# Fitting a nanobody to PqqD

How can a binder cover greasy side chains when charged ones lie right beside them? That was the problem posed by this site on PqqD, a peptide chaperone in pyrroloquinoline quinone biosynthesis, where aromatic and aliphatic surfaces mingle with acids and arginines.

The target: MSVVTDFHPALSPMFRLQFEPAQEAWVLLYPEGMVRLSDTAAVVLRRCDGSASVGQIIEALQREFPGAELEDDVRGFIADARQHGWVA

The starting nanobody: QVQLQESGGGLVQAGGSLRLSCAASGNISLIVRTGWYRQAPGKEREFVASISYDGLTFYADSVKGRFTISRDNAKNTVYLQMNSLKPEDTAVYYCAVRLLSRDMPRRDPGYWGQGTQVTVSS

A model of the two together, with the target as the first chain:
């Protein structure tokens, strides 16, 4: 295993991630409201299904978007999402 | 930078079909979603359809079942197949892309094409 101790983020069941045509955006829905996401944030969160470590998510994104240097940005975003209770 | 060129518009009778193309050039490896939008005279621009980098598609209710968005990665081109066209589909159709962004919480749309006219006569 390339990253044995890494966190495997999963979107909290309190949130529903979906694309909203009326908003022209991905959104996180929760009981009190809605958070509008950038497309890139949605790309990261859609991979947070508990099956992959943060490192594996980054590797998959680098494969899909060659030349994107996103490692620190993805780690920071996932840490912030964890702090806000979006992922666990 | 990304440049987008729409093509395939024209005049067609109601019930007919057209296929729009959106060819992308430039820094295309960063495209996360390509969408089609339209603007009829006197109306606001509205969402029609989009396709994400991983192939998920979304449609406005007004076009579901009639329009199909698809992508040819070898040609860096996104298509909008428009079937069963109605006069209310008359508009200038624009393609637009959203790019992968390091500013993940907030990002405006990336780039727009110049548009292609679709006119559906009864």
């Amino acid at each position: 295993m390339s990253v044995v101790t890494d966190f495997h983020p999963a979107l909290s069941p309190m949130f529903r991630l979906q694309f909203e045509p009326a908003q022209e955006a991905w959104v996180l829905l929760y009981p009190e409201g809605m958070v509008r996401l950038s497309d890139t944030a949605a790309v990261v969160l859609r991979r947070c299904d508990g099956s992959a470590s943060v490192g594996q998510i980054i590797e998959a994104l680098q494969r899909e978007f060659p030349g994107a240097e996103l490692e620190d940005d993805v780690r920071g975003f996932i840490a912030d999402a964890r702090q806000h209770g979006w992922v666990a | 930078q990304v440049q987008l060129q729409e093509s395939g518009g024209g005049l067609v009778q109601a019930g007919g079909s057209l296929r729009l193309s959106c060819a992308a050039s430039g820094n295309i490896s960063l495209i996360v979603r390509t969408g089609w939008y339209r603007q009829a005279p006197g109306k606001e621009r509205e969402f029609v359809a989009s396709i994400s980098y991983d192939g998920l598609t979304f449609y406005a209710d007004s076009v579901k079942g009639r329009f199909t968005i698809s992508r040819d990665n070898a040609k860096n081109t996104v298509y909008l197949q428009m079937n069963s066209l109605k006069p209310e589909d008359t508009a200038v159709y624009y393609c637009a892309v959203r790019l992968l962004s390091r500013d993940m919480p907030r990002r405006d749309p990336g780039y727009w094409g110049q548009g292609t006219q679709v006119t559906v006569s009864s």

No binder here was made or tested; all structures and outcomes were computed. Residues are numbered sequentially along each chain, without an antibody numbering scheme. Every edit was to the binder, and the starting nanobody served as the first lead.

## 1. L56Y, R98F, S101T

Leu56 in CDR2 rested on target Trp26 and Arg46. In CDR3, Arg98 formed a salt bridge with target Asp39, and Ser101's backbone hydrogen-bonded to target Thr40.

With these edits, the candidate was predicted to bind less readily and was dropped. Thr101 kept the hydrogen bond, but Tyr56 left Trp26 and Phe98 could not pair with Asp39. Either loss may have mattered.

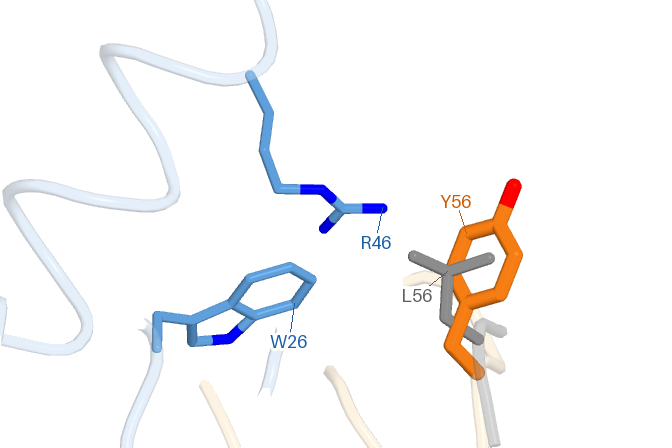
L56Y beside target Trp26 and Arg46, with the old side chain gray, the new one orange and target residues blue. These views use one predicted model apiece and draw its polar contacts as dashes; the description keeps to bonds found in a majority of the models.

## 2. M104I

Met104 in CDR3 lay against target Thr40, Val44, Asp73, Val74 and Phe77, its backbone bonded to target Ser38.

Carrying isoleucine raised the expected affinity, and this became the current lead. Ile104 traded Val44 for target Ala41 and kept the rest. A branched, less flexible side chain probably suited this largely nonpolar patch.

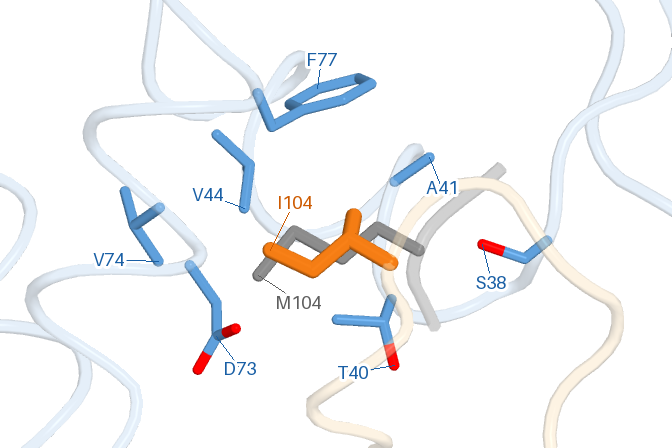
M104I among target Thr40, Ala41, Val44, Val74 and Phe77.

## 3. D54I, F58L, I104R

In CDR2, Asp54 paired with target Arg46, and Phe58 packed against target Phe19 and Trp26. Ile104 occupied the patch just described.

The verdict was far poorer predicted binding, so the lead stood. No reliable bound arrangement emerged. Removing a salt bridge, shrinking an aromatic and putting charge on a greasy patch were all plausible causes.

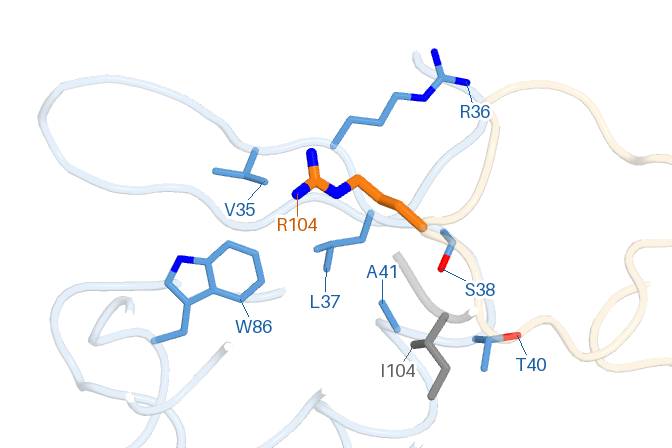
I104R overlaid on the lead's pose, near target Arg36, Ser38, Thr40 and Ala41.

## 4. S101N, R106K, R107P

Within CDR3, Ser101 held its backbone bond to target Thr40, Arg106 grazed target Ser38, and Arg107 sat near the like-charged target Arg36.

So edited, the binder was predicted to engage more readily, and it became the current lead. Asn101 and Lys106 behaved like their predecessors, while Pro107 made no lasting contact. Relieved repulsion or a stiffer loop could explain the gain, though no edit was isolated.

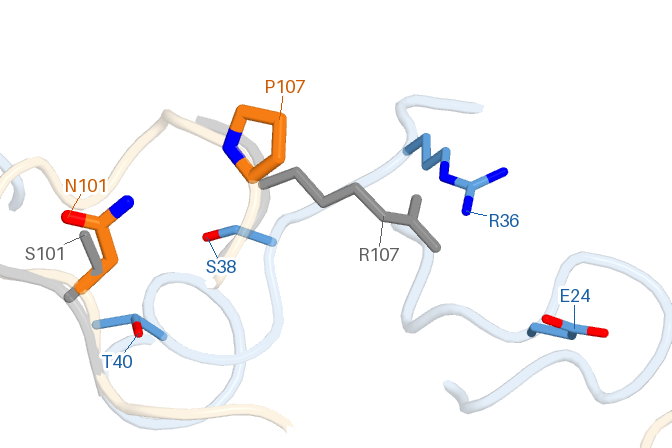
S101N and R107P with target Glu24, Arg36, Ser38 and Thr40.

## 5. L30I, D54N, F58N

Leu30 in CDR1 brushed target Phe65 and Ala68. Asp54 still paired with target Arg46, and Phe58 covered target Phe19 and Trp26.

Expected affinity fell steeply, and the candidate was discarded. Ile30 remained peripheral, Asn54 lost the salt bridge, and Asn58 left Trp26 for target Pro21. New hydrogen bonds, including one to Pro21's backbone, apparently could not replace charge pairing and aromatic packing.

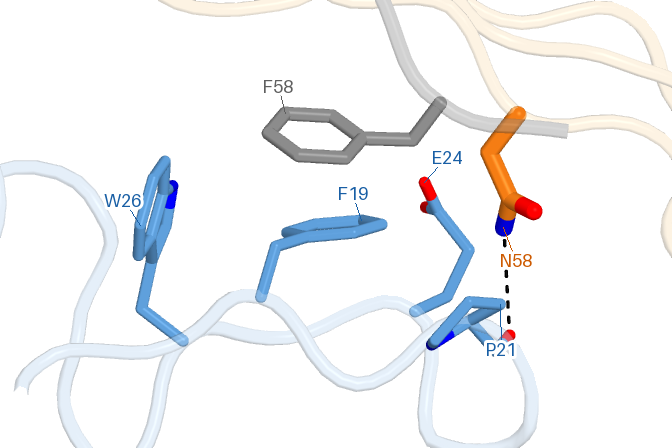
F58N with target Phe19, Pro21, Glu24 and Trp26.

## 6. V32E, F58Y, D108N

Val32 in CDR1 touched target Asp39, Val43 and Phe65, and Phe58 lay on target Phe19 and Trp26. Asp108 in CDR3 hydrogen-bonded to target Asp39 and Thr40, despite sharing Asp39's charge.

The result was much weaker modelled binding, leaving the lead in place. Tyr58 kept its packing, but Glu32 put a negative charge beside Asp39, and Asn108 lost steady contact. Repulsion at position 32 was a likely contributor.

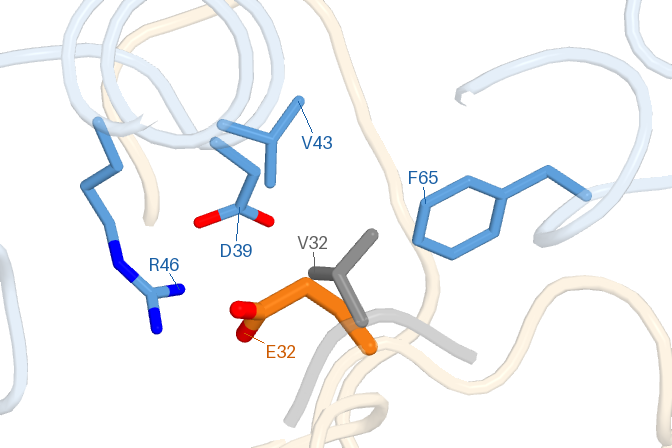
V32E near target Asp39, Val43, Arg46 and Phe65.

## 7. S50V, R98T, I104L

Ser50 in CDR2 skimmed target Phe19, and Arg98 now only grazed target Asp39. Ile104 sat on its nonpolar patch.

With this trio, the binder was predicted to bind less well and was set aside. Val50 packed on Phe19 and Thr98 hydrogen-bonded to Asp39, but Leu104 lost target Ala41 and the backbone bond to target Ser38. Side-chain shape at 104 may have outweighed those gains.

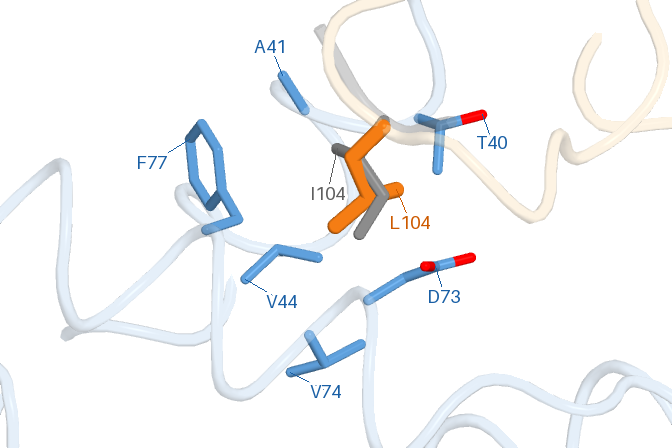
I104L among target Thr40, Ala41, Val74 and Phe77.

## 8. Y59R

Tyr59 in CDR2 had only glancing contact with target Pro21.

Carrying arginine left expected affinity about steady, and the lead was kept. Arg59 was equally remote, presumably too far out for its charge to matter.

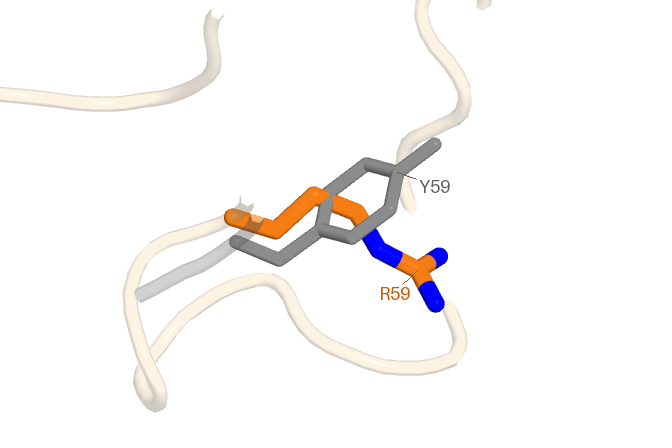
Y59R, with no target residue near enough to draw.

## 9. D108N

Asp108 hydrogen-bonded to the backbones of target Asp39 and Thr40 and to Thr40's side chain, while sitting close to Asp39's negative charge.

The verdict was improved predicted binding, making this the current lead. Asn108 preserved those bonds with a neutral amide, which probably relieved repulsion. Candidate 6's decline therefore pointed to its other edits, or to the combination.

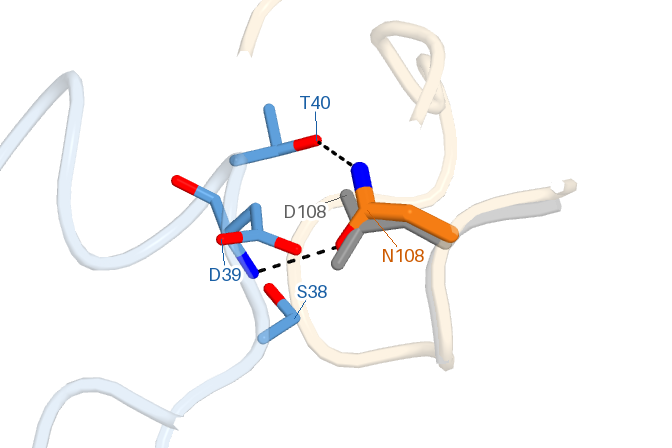
D108N beside target Ser38, Asp39 and Thr40.

## 10. L99M

Leu99 in CDR3 scarcely reached target Thr40.

With methionine there, the binder was predicted to bind much as before, and the lead stayed. Met99 also made little contact, suggesting that this side chain contributed little.

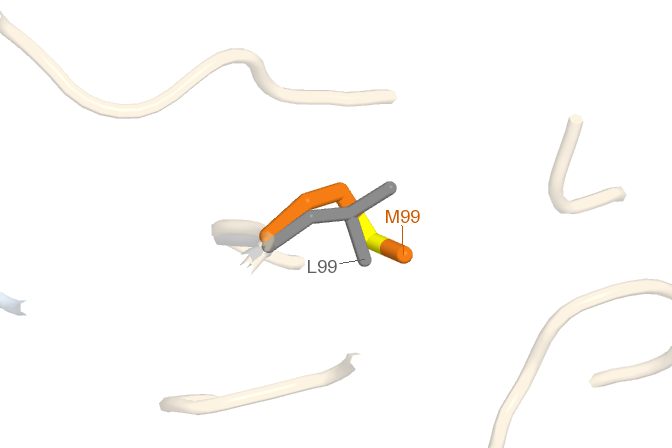
L99M, with no target residue within drawing range.

## 11. Y53F, L56M, P105D

In CDR2, Tyr53 packed against target Val43, Glu64 and Phe65, and Leu56 against target Trp26. Pro105 in CDR3 brushed target Ser38 and Phe77.

Expected affinity fell, so these edits went no further. Phe53 and Met56 kept their partners, Asp105 pressed against Phe77, and Asn108 lost its bond to target Thr40's backbone. Exchanging a rigid proline for an acid beside an aromatic ring may have unsettled the loop.

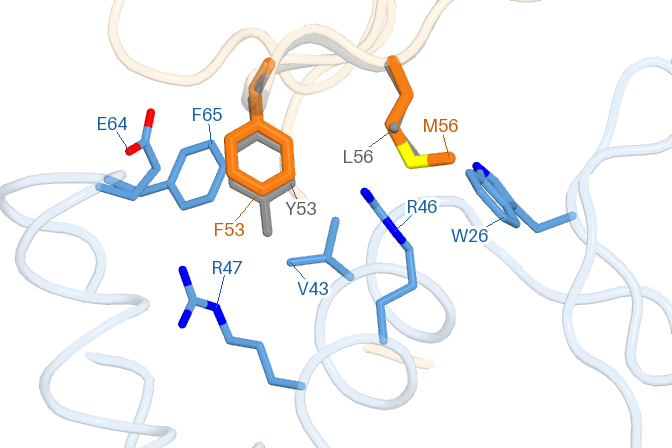
Y53F and L56M with target Trp26, Val43, Glu64 and Phe65.

## 12. Y53F

This edit removed only the hydroxyl from Tyr53, which lay on target Val43, Glu64 and Phe65.

The outcome was essentially unchanged predicted binding, and the lead remained. Phe53 kept all those partners, so the hydroxyl seemed dispensable. That shifted suspicion in candidate 11 toward L56M, P105D or the combination.

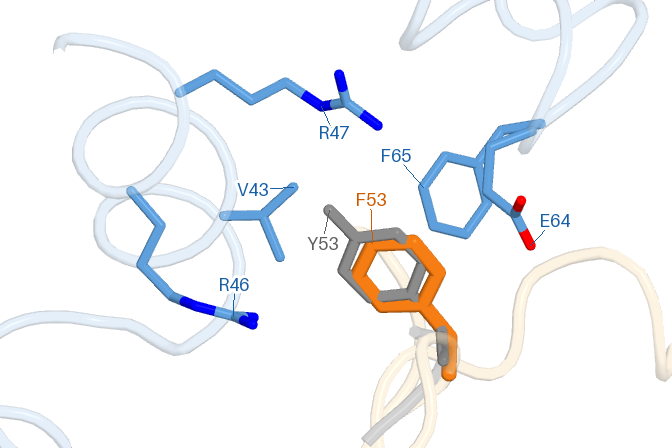
Y53F against target Val43, Glu64 and Phe65.

## 13. Y53H

Here a smaller, more polar ring replaced Tyr53 against target Val43, Glu64 and Phe65.

With histidine, the binder was predicted to bind about as readily, and the edit was not kept. His53 retained the packing and added a hydrogen bond to Glu64, which perhaps only repaid the cost of shedding water.

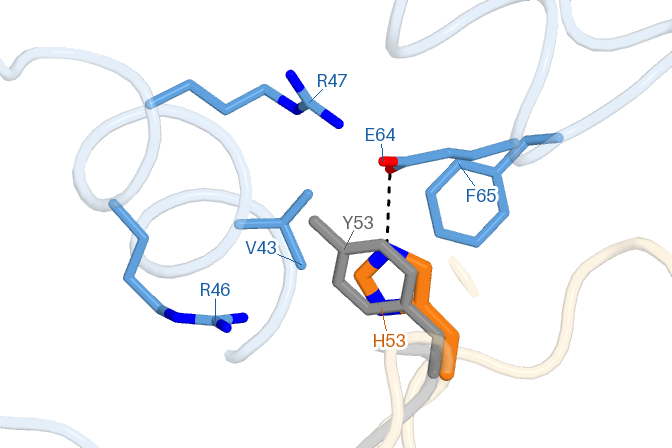
Y53H against target Val43, Glu64 and Phe65.

## 14. S52R, Y53L, F58Y

In CDR2, Ser52 grazed target Arg46, Tyr53 covered target Val43, Glu64 and Phe65, and Phe58 met target Phe19 and Trp26.

Expected affinity dropped sharply, and the lead held. The complex could not be modelled with confidence. Arg52 might have crowded and repelled Arg46, though F58Y, shared with candidate 6, was also suspect.

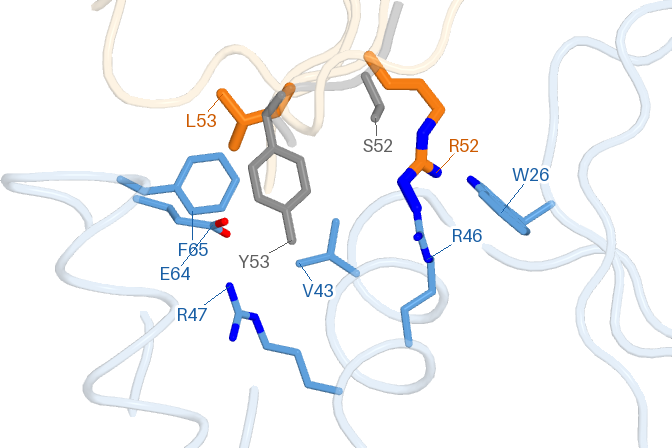
Y53L and S52R with target Trp26, Val43, Arg46, Glu64 and Phe65.

## 15. S50I, Y53S, L99F

Ser50 and Leu99 lightly touched target Phe19 and Thr40, respectively, while Tyr53 spanned target Val43, Glu64 and Phe65.

On balance, predicted binding was about the same, so the lead stayed. Ile50 packed on Phe19, Ser53 gave up Val43 but hydrogen-bonded to Glu64, and Phe99 found no stable partner. Gains and losses may have cancelled, or the ring at 53 may have mattered little.

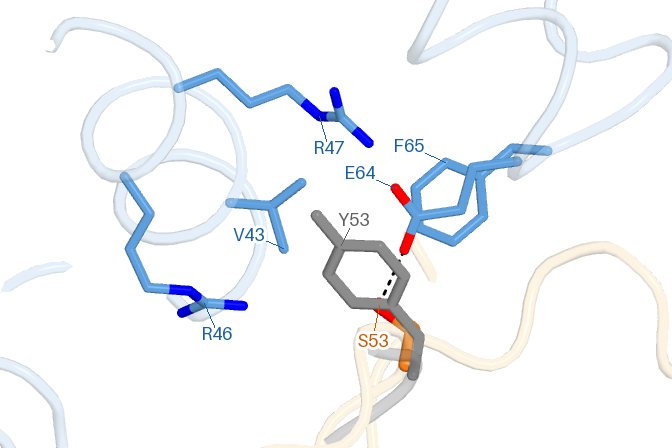
Y53S near target Val43, Glu64 and Phe65.

## 16. S29F

Ser29 in CDR1 sat at the rim, just reaching target Glu64, Phe65 and Pro66.

With phenylalanine, the binder was predicted to bind far less readily, and the edit was dropped. Phe29 packed on Pro66, but Arg102 lost its salt bridge to target Asp73, and Ile104 lost target Val74. The bulky ring may have shifted the whole binder, loosening CDR3.

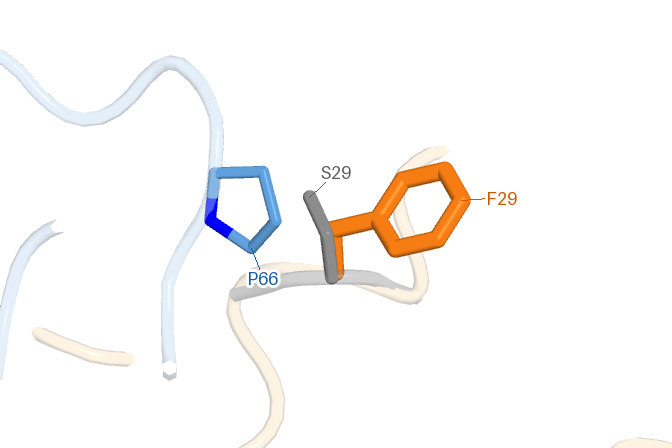
S29F beside target Pro66.

## What the predictions favored

The best design was candidate 9, carrying M104I, S101N, R106K, R107P and D108N. It was predicted to bind far better than the starting nanobody, with a confidently modelled interface.

Its sequence: QVQLQESGGGLVQAGGSLRLSCAASGNISLIVRTGWYRQAPGKEREFVASISYDGLTFYADSVKGRFTISRDNAKNTVYLQMNSLKPEDTAVYYCAVRLLNRDIPKPNPGYWGQGTQVTVSS

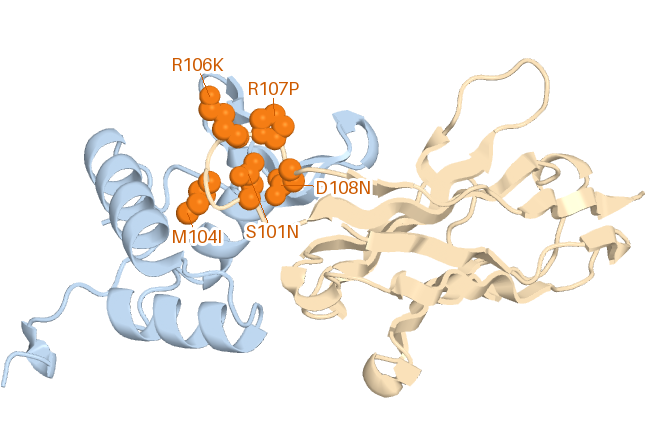
The final complex, with the target pale blue, the binder pale orange and side chains that differ from the start as orange spheres.

In CDR3, the predictions favored isoleucine at 104, on the target patch around Ala41, Val74 and Phe77, and a neutral hydrogen-bonding amide at 108, facing target Asp39 and Thr40. Leu100 added packing on target Phe65 and Leu70. Salt bridges joined binder Arg33, Asp54 and Arg102 to target Asp39, Arg46 and Asp73, respectively.

Elsewhere, they favored keeping nonpolar Val32 on target Val43 and Phe65, Leu56 on target Trp26, and Phe58 on target Phe19 and Trp26, although these binder positions were only changed alongside others. Position 53 accepted several rings, and 59 and 99 tolerated the single edits tried.

The main things to avoid appeared to be a large ring at binder position 29 and like charges near target Asp39, Arg36 or Arg46. An added contact alone was no assurance of better predicted binding.